The target is UPF0235 protein COY07_02810, from the bacterial candidate phyla.

Target sequence: MNTKIVQLIEDLKAKSPLYIRVKVLPKSPKNEVVEVMEDGTYKIRIAAPAEGGKANAELIKFLKKALGANKITILSGKADRLKLIKVT

Starting nanobody (numbered sequentially along the chain, as is the target): QVQLQESGGGLVQAGGSLRLSCTVSGRTSSRSIFGWFRQAAGKGREFVAAMFLSSGRTYHTDSVKGRFTISKDSAKNTMYLQMNSLKPEDTAVYYCAHRDGGSAYDFAEAYDNWGQGTQVTVSS

Here is the predicted structure of the unmutated complex.
Amino acid sequence: MNTKIVQLIEDLKAKSPLYIRVKVLPKSPKNEVVEVMEDGTYKIRIAAPAEGGKANAELIKFLKKALGANKITILSGKADRLKLIKVT
Amino acid sequence: QVQLQESGGGLVQAGGSLRLSCTVSGRTSSRSIFGWFRQAAGKGREFVAAMFLSSGRTYHTDSVKGRFTISKDSAKNTMYLQMNSLKPEDTAVYYCAHRDGGSAYDFAEAYDNWGQGTQVTVSS
């Protein structure tokens, strides 16, 4: 299991809601957390095009499953690669 | 439960310095994010600086870069905000905040524990 994902699972388990910043890389061959950037931003590959909100929908689906979360909300950056995410 | 208490605020002339302290009690983890926020009269809380405990990395809002420094003394369970070259626009109530986990260090709603605040007033 990806250590970056395991850490977020434990953060969410300890306290909900959890807030993270994400930079989305769309049009990727698979969904995966690539790295945690120096400012704590999670760089995430998403297997969907950016257009028509498809990358946002796939990101939500990916994070919900990966984190075992009840809900994933994009608080800001819906039309931007940089997003503020609320996890519950 | 984590409890935070700020101290060190006061009245200072422009160009002067103050060091704010935040005493941390209760259980924290290596995943701790510590933040300083400020609130000027009639405004919302504004991000000032943060530290990720695990890496020691620090972040400062642009208007305070080069003048303010967040730091920690592990032996005393105390976070500091060293404030140099103070300006009248730095006048505010300063709050210390804490969260275990996450990464949204500059978003006030991300923090679970807050101090009661300490007033900093910078006169010319």

All structures and outcomes here come from computational prediction of the interface, not from measurement.

## Candidate 1: F52Y, D106W

Binder F52 in CDR2 only grazes target D39, while D106 in CDR3 forms a salt bridge with target R21. Against the reference (the best design so far, here the starting nanobody), predicted binding is worse.

Y52 gains a hydrogen bond to the D39 backbone, and W106 rests against R21. Losing the charge pair may outweigh these gains, though the two substitutions are not tested separately.

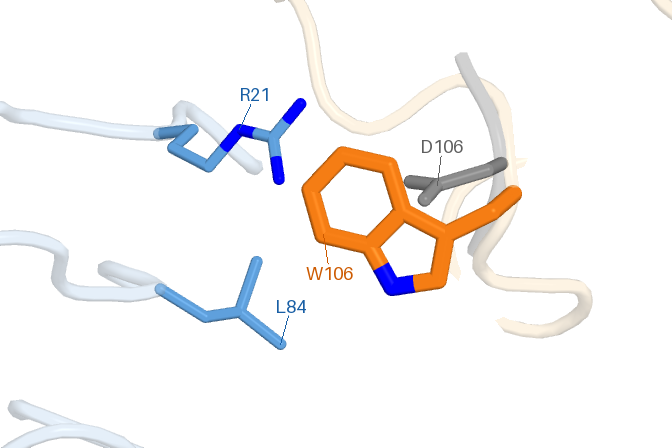
D106W beside target R21 and L84, with the old side chain gray, the new one orange and target residues blue. Only one of the repeated predictions is pictured each time, with dashes for its possible hydrogen bonds; only those that persist from model to model count as bonds in the text.

## Candidate 2: R31W

R31 in CDR1 lies against Q7 and pairs with D11, both helical target residues. Carrying R31W, the nanobody is probably a far weaker binder than the reference.

No reliable pose emerges. Tryptophan is bulky and cannot balance the charge of D11, so this single substitution suggests the arginine is an important anchor.

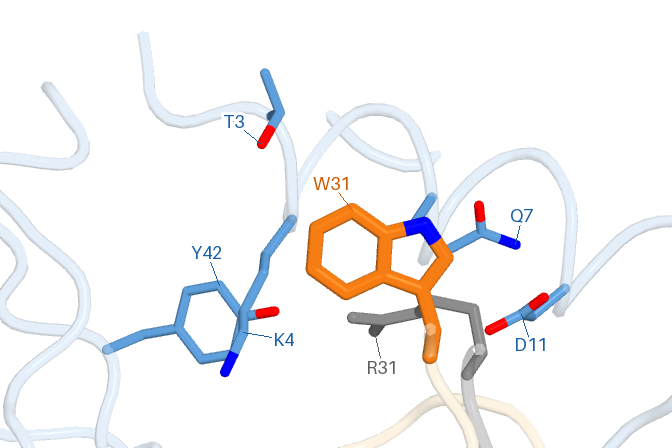
R31W with target Q7, D11 and nearby residues.

## Candidate 3: A104E

A104 in CDR3 touches Y19 on a target strand, and the two share a backbone hydrogen bond. Per the model, A104E probably impairs recognition of the target.

E104 makes a salt bridge with target R21 and contacts Y19 and L84, but the backbone bond disappears, as do binder R99's contacts with target P17 and L18. The longer side chain probably pushes the loop out of place.

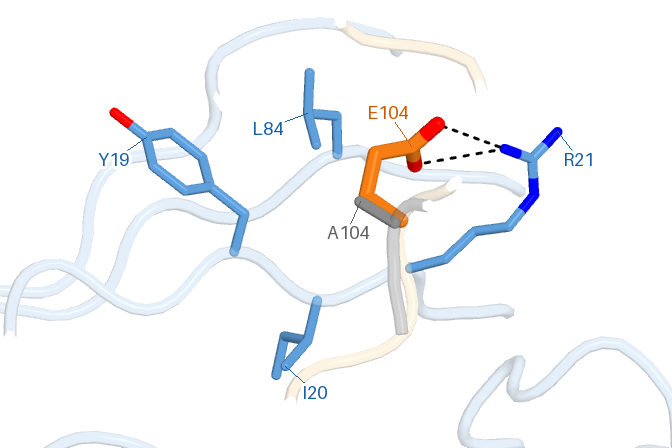
A104E with target Y19, I20, R21 and L84.

## Candidate 4: F107L

F107 in CDR3 covers a hydrophobic patch formed by target Y19, L75 and L84. Following F107L, the modelled complex is about as stable as before, and the reference stays.

Leucine keeps Y19 and L84 but no longer reaches L75. Small gains nearby, including a hydrogen bond from binder E109 to Y19, may compensate.

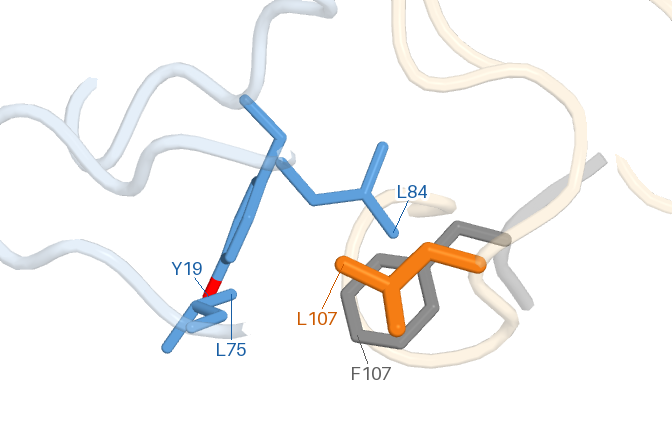
F107L with target Y19, L75 and L84.

## Candidate 5: R57G, D106Y, F107W

Binder R57 in CDR2 and D106 form salt bridges with target E38 and R21 respectively, and F107 sits on the hydrophobic patch. This variant is predicted to bind far less tightly than the reference.

The model cannot place it with confidence. Removing two charge pairs is a plausible cause, although tryptophan could also crowd the patch.

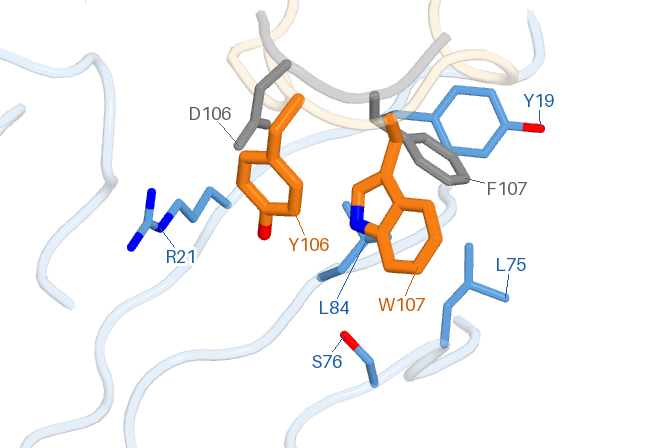
F107W and D106Y with target Y19, R21, L75 and L84.

## Candidate 6: G102V, S103T

In CDR3, the backbone of G102 hydrogen bonds to target D11. S103 bonds to the backbone of target Y19, R21 and G40, and touches G40 and Y42. With both substitutions, the binder is expected to bind much less tightly.

There is no dependable pose to inspect. Two adjacent branched side chains might strain this closely fitted segment, but neither can be blamed individually.

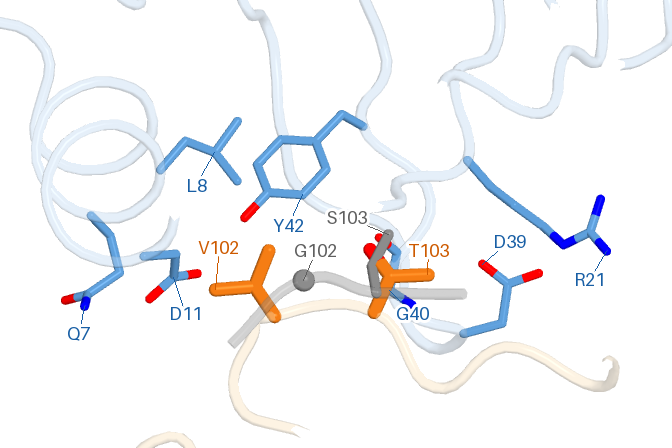
S103T and G102V laid onto the earlier design's pose, near target D11, R21, G40 and Y42.

## Candidate 7: S103Q, Y105H, D112I

Binder S103 holds the hydrogen bonds just described, while Y105 and D112, also in CDR3, touch target loop residues D39 and K15 respectively. Compared with the reference, predicted binding is worse.

H105 and I112 keep their partners. Q103 retains the Y19 backbone bond and the Y42 contact but loses the bonds to R21 and G40. That loss may matter in this loop arrangement, as may removing an acid beside K15.

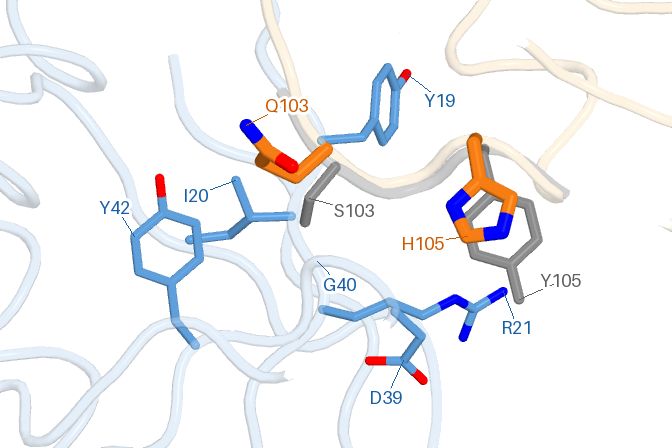
S103Q and Y105H with target Y19, R21, D39, G40 and Y42.

## Candidate 8: G101F, F107Y

G101 in CDR3 only brushes target D11 and L18, and F107 occupies the hydrophobic patch. Carrying this pair, the nanobody is probably a stronger binder, and it becomes the reference.

F101 lies against target D11, A14 and K15, while Y107 keeps all three patch contacts. Binder F52 also settles onto target D39 and G40, and E109 onto Y19, although R99 loses its hold on P17 and L18. The added contact surface may explain the gain, but the credit belongs to the pair.

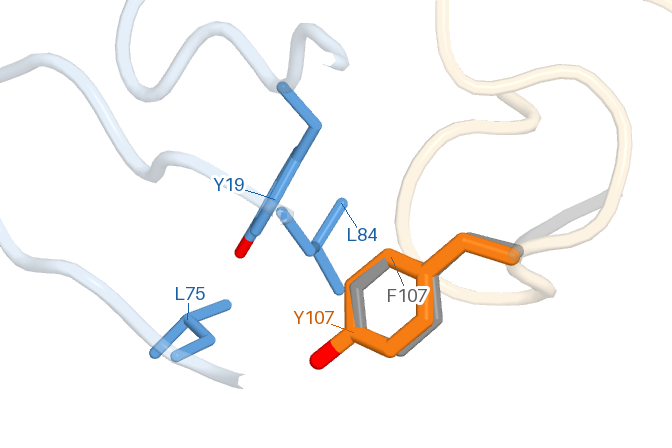
F107Y with target Y19, L75 and L84.

## Candidate 9: F52H, G102L, E109F

Binder F52 now rests on target D39 and G40, G102 skims D11 and the L18 to I20 strand, and E109 in CDR3 touches Y19. Per the model, these substitutions probably impair recognition severely.

The nanobody adopts a different pose. F109 bonds to the Y19 backbone and contacts Y19 and L84, but H52 only grazes R21 and L102 has no steady partner. The new aromatic contact apparently cannot make up for the original arrangement.

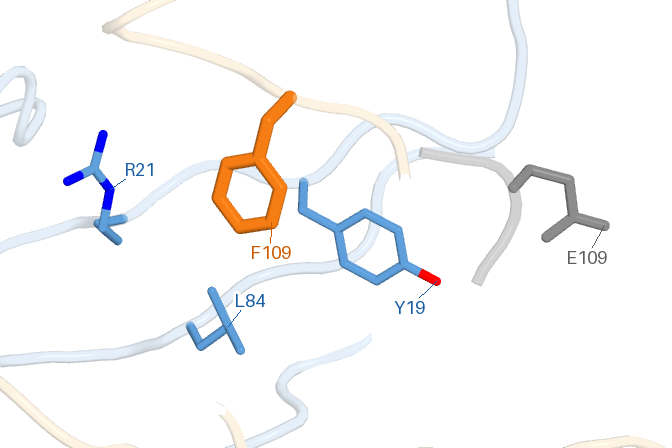
E109F with target Y19, R21 and L84, the old binder laid onto the new pose.

## Candidate 10: R31Q, F101D, S103N

Binder R31 pairs with target D11, F101 lies against D11, A14 and K15, and S103 bonds to the target backbone. Following these substitutions, the modelled complex is far less stable.

No convincing pose is found. Electrostatics offers a likely reason, since D11 loses its positive partner and gains an acidic neighbor.

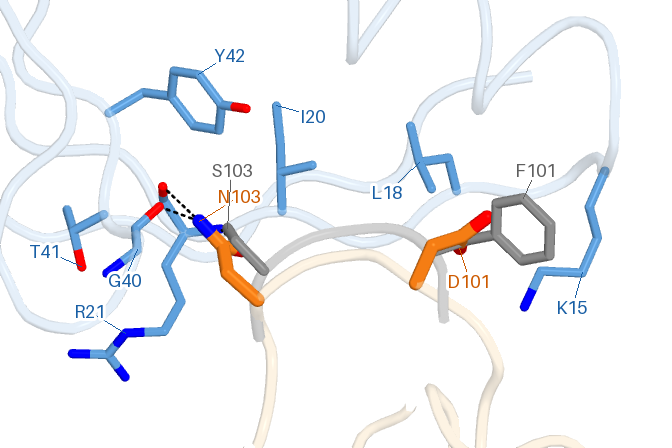
S103N and F101D with target K15, L18, R21, G40 and Y42.

## Candidate 11: F52Y, Y107I, E109I

Binder F52 contacts target D39 and G40, Y107 spans the hydrophobic patch, and E109 touches Y19. The variant is predicted to bind less tightly than the reference.

Y52 trades its packing for a hydrogen bond to the D39 backbone, I109 stays on Y19, and I107 reaches only L84. Leucine was tolerated at 107, so the problem may be poorer coverage of the patch rather than the missing ring itself.

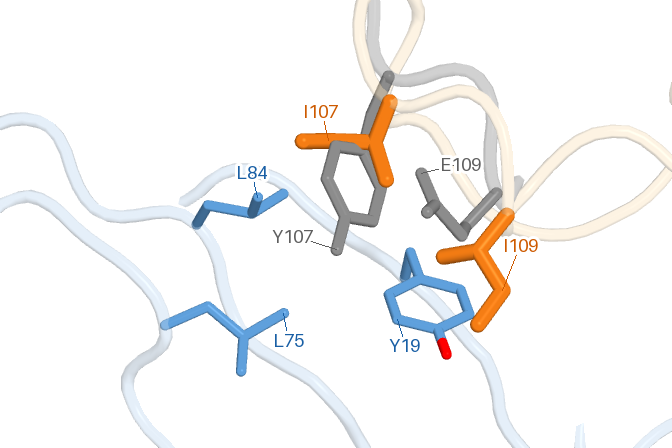
Y107I and E109I with target Y19, L75 and L84.

## Candidate 12: R31L, A104R

Binder R31 holds target Q7 and D11, while A104 bonds to the Y19 backbone and touches Y19 and I20. With these substitutions, the binder is expected to bind far less tightly.

The pose is too uncertain to interpret. The D11 salt bridge is again removed, and a long positive side chain near target R21 could add crowding and repulsion.

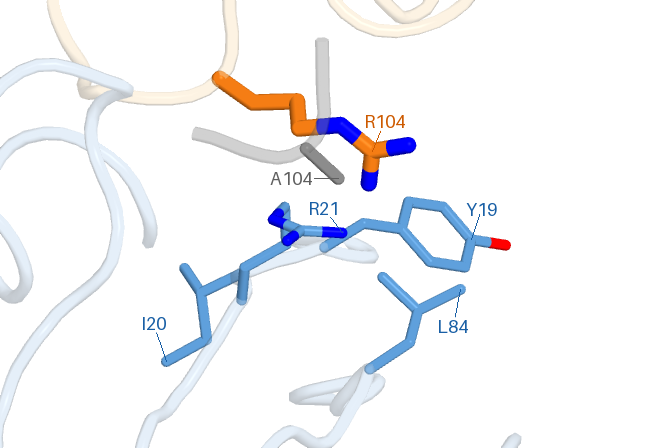
A104R with target Y19, I20, R21 and L84.

## Candidate 13: G102I

Binder G102 makes only glancing contact with target D11, L18, Y19 and I20. Against the reference, the predicted binding of G102I is better, so it becomes the new reference.

I102 settles against target G40. Binder S103 rearranges, giving up its bonds to R21 and G40 and now reaching the Y19 backbone through its side chain. Hydrophobic packing probably pays for those losses. Valine and leucine at 102 came with other substitutions, so their results do not show that the position needs glycine.

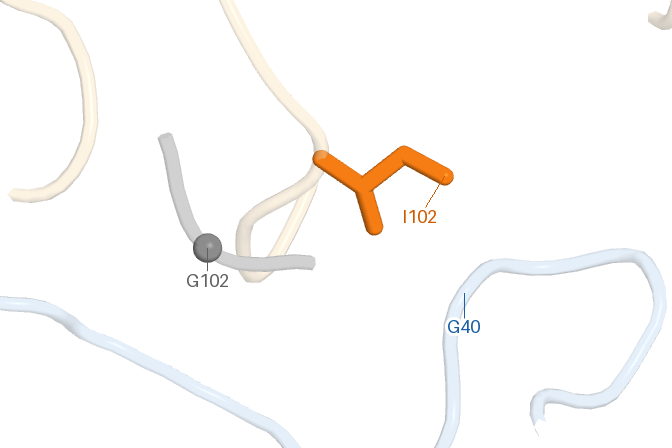
G102I with target G40, the old binder laid onto the new pose.

## Candidate 14: D112L

In the current reference, binder D112 both touches target K15 and forms a salt bridge with it. Carrying D112L, the nanobody is probably a weaker binder.

Leucine keeps the contact but cannot supply the charge. Binder F101 also loses K15, and A104 loses its backbone bond to Y19, suggesting that the salt bridge helps position CDR3.

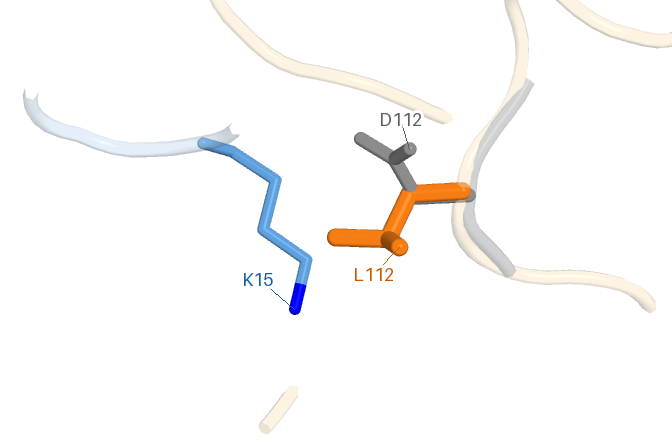
D112L with target K15.

## Candidate 15: F52N, F101D, A110F

Binder F52 rests on target D39 and G40, F101 on D11, K15 and L18, and A110 in CDR3 on Y19. Per the model, this combination probably impairs recognition severely.

It yields no trustworthy pose. As in candidate 10, an aspartate at 101 may repel D11, but the lost ring at 52 or the added bulk at 110 could also contribute.

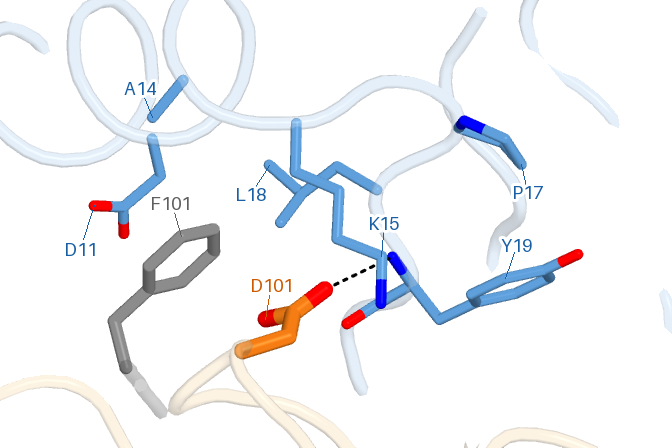
F101D with target D11, A14, K15, L18 and nearby residues.

## Candidate 16: A104V

Binder A104 shares a backbone hydrogen bond with target Y19. Following A104V, the modelled complex is less stable.

Valine touches target Y19, I20, R21 and L84, yet the backbone bond is gone. This echoes A104E: a larger side chain adds contacts but seems to hold the two backbones apart.

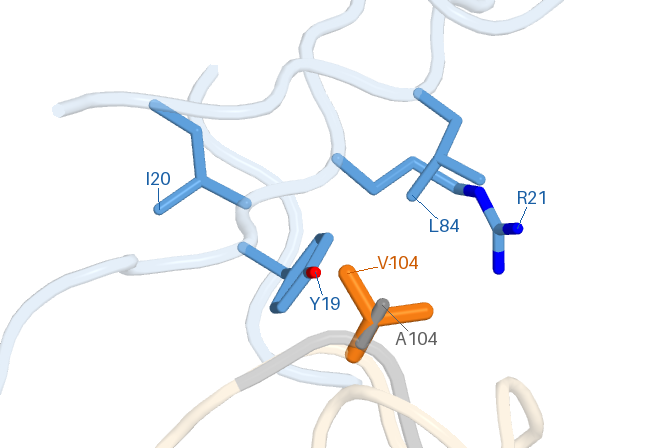
A104V with target Y19, I20, R21 and L84.

## Candidate 17: R99S, F101S, S103Q

In CDR3, R99 only grazes target K15, P17 and L18, F101 contacts D11, K15 and L18, and S103 bonds to the Y19 backbone. This variant is predicted to bind more tightly and becomes the reference.

S99 has no steady partner and S101 touches only D11. Q103 keeps the Y19 bond and lies against L18 and Y19, while binder I102 gains packing and a hydrogen bond with target Y42. The smaller residues may let the loop seat better. S103Q also appeared in the lower-ranked candidate 7, so its value may depend on neighbors such as I102.

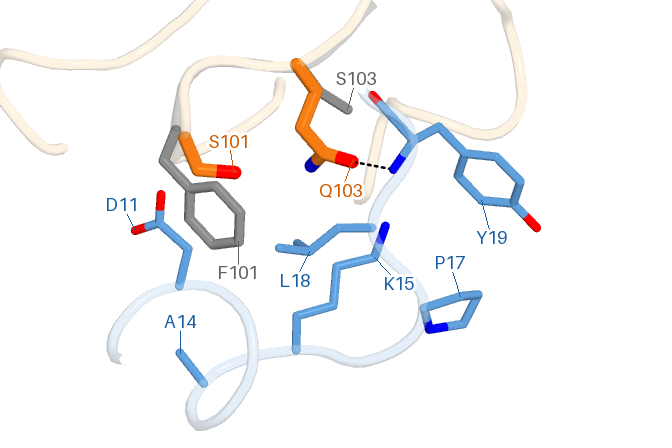
F101S and S103Q with target D11, K15, L18 and Y19.

## Candidate 18: Y107D, D112E

Binder Y107 covers the hydrophobic patch, and D112 pairs with target K15. With these substitutions, the binder is expected to bind much less tightly.

The model finds no credible pose. Glutamate preserves the charge at 112, so the likelier cause is a short, charged aspartate facing a nonpolar surface.

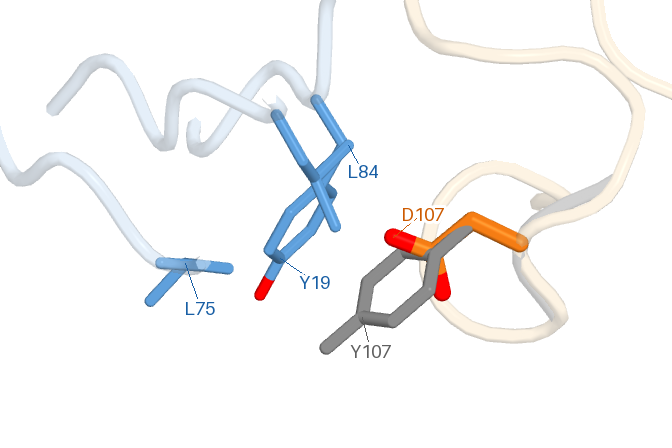
Y107D laid onto the earlier design's pose, with target Y19, L75 and L84.

## Candidate 19: I102P, Y107F, D112G

Binder I102 contacts target G40 and Y42 and bonds to Y42 through its backbone. Y107 sits on the patch, and D112 pairs with K15. Compared with the reference, predicted binding is worse.

F107 keeps all three patch contacts, but P102 only brushes D11 and G112 has no steady partner. The lost Y42 interactions and K15 salt bridge are the probable causes.

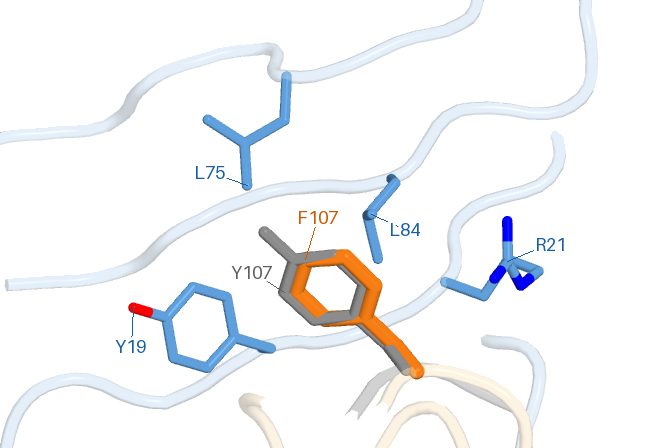
Y107F with target Y19, R21, L75 and L84.

## What the predictions favor

The best design is candidate 17, which carries R99S, G101S, G102I, S103Q and F107Y. It ranks far above the starting nanobody in predicted binding, with a confidently modelled interface.

Final sequence: QVQLQESGGGLVQAGGSLRLSCTVSGRTSSRSIFGWFRQAAGKGREFVAAMFLSSGRTYHTDSVKGRFTISKDSAKNTMYLQMNSLKPEDTAVYYCAHSDSIQAYDYAEAYDNWGQGTQVTVSS

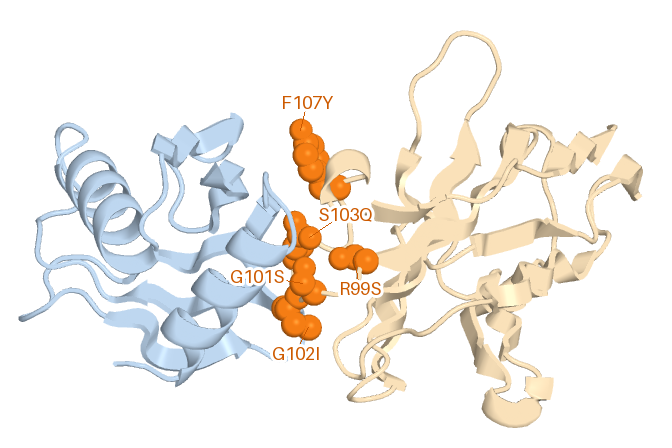
The final complex, with the target pale blue, the binder pale orange and side chains that differ from the start as orange spheres.

The predictions favor keeping four charge pairs: binder R31 with target D11, R57 with E38, D106 with R21 and D112 with K15. Single substitutions support R31 and D112, whereas R57 and D106 were only changed in combinations.

In CDR3, they favor isoleucine at 102 against target G40 and Y42, a polar side chain at 103 that bonds to the Y19 backbone, and a small alanine at 104 that lets the backbones pair. Position 107 suits tyrosine or phenylalanine across target Y19, L75 and L84, with leucine tolerated. Binder F52, Y59 and Y105 complete the interface around the target's E38 to G40 segment.

The changes to avoid are removing those salt bridges, enlarging 104 and, on less direct evidence, placing an acid at 101 or 107. Extra side-chain contacts alone are a poor guide, since both glutamate and valine at 104 add them while weakening predicted binding.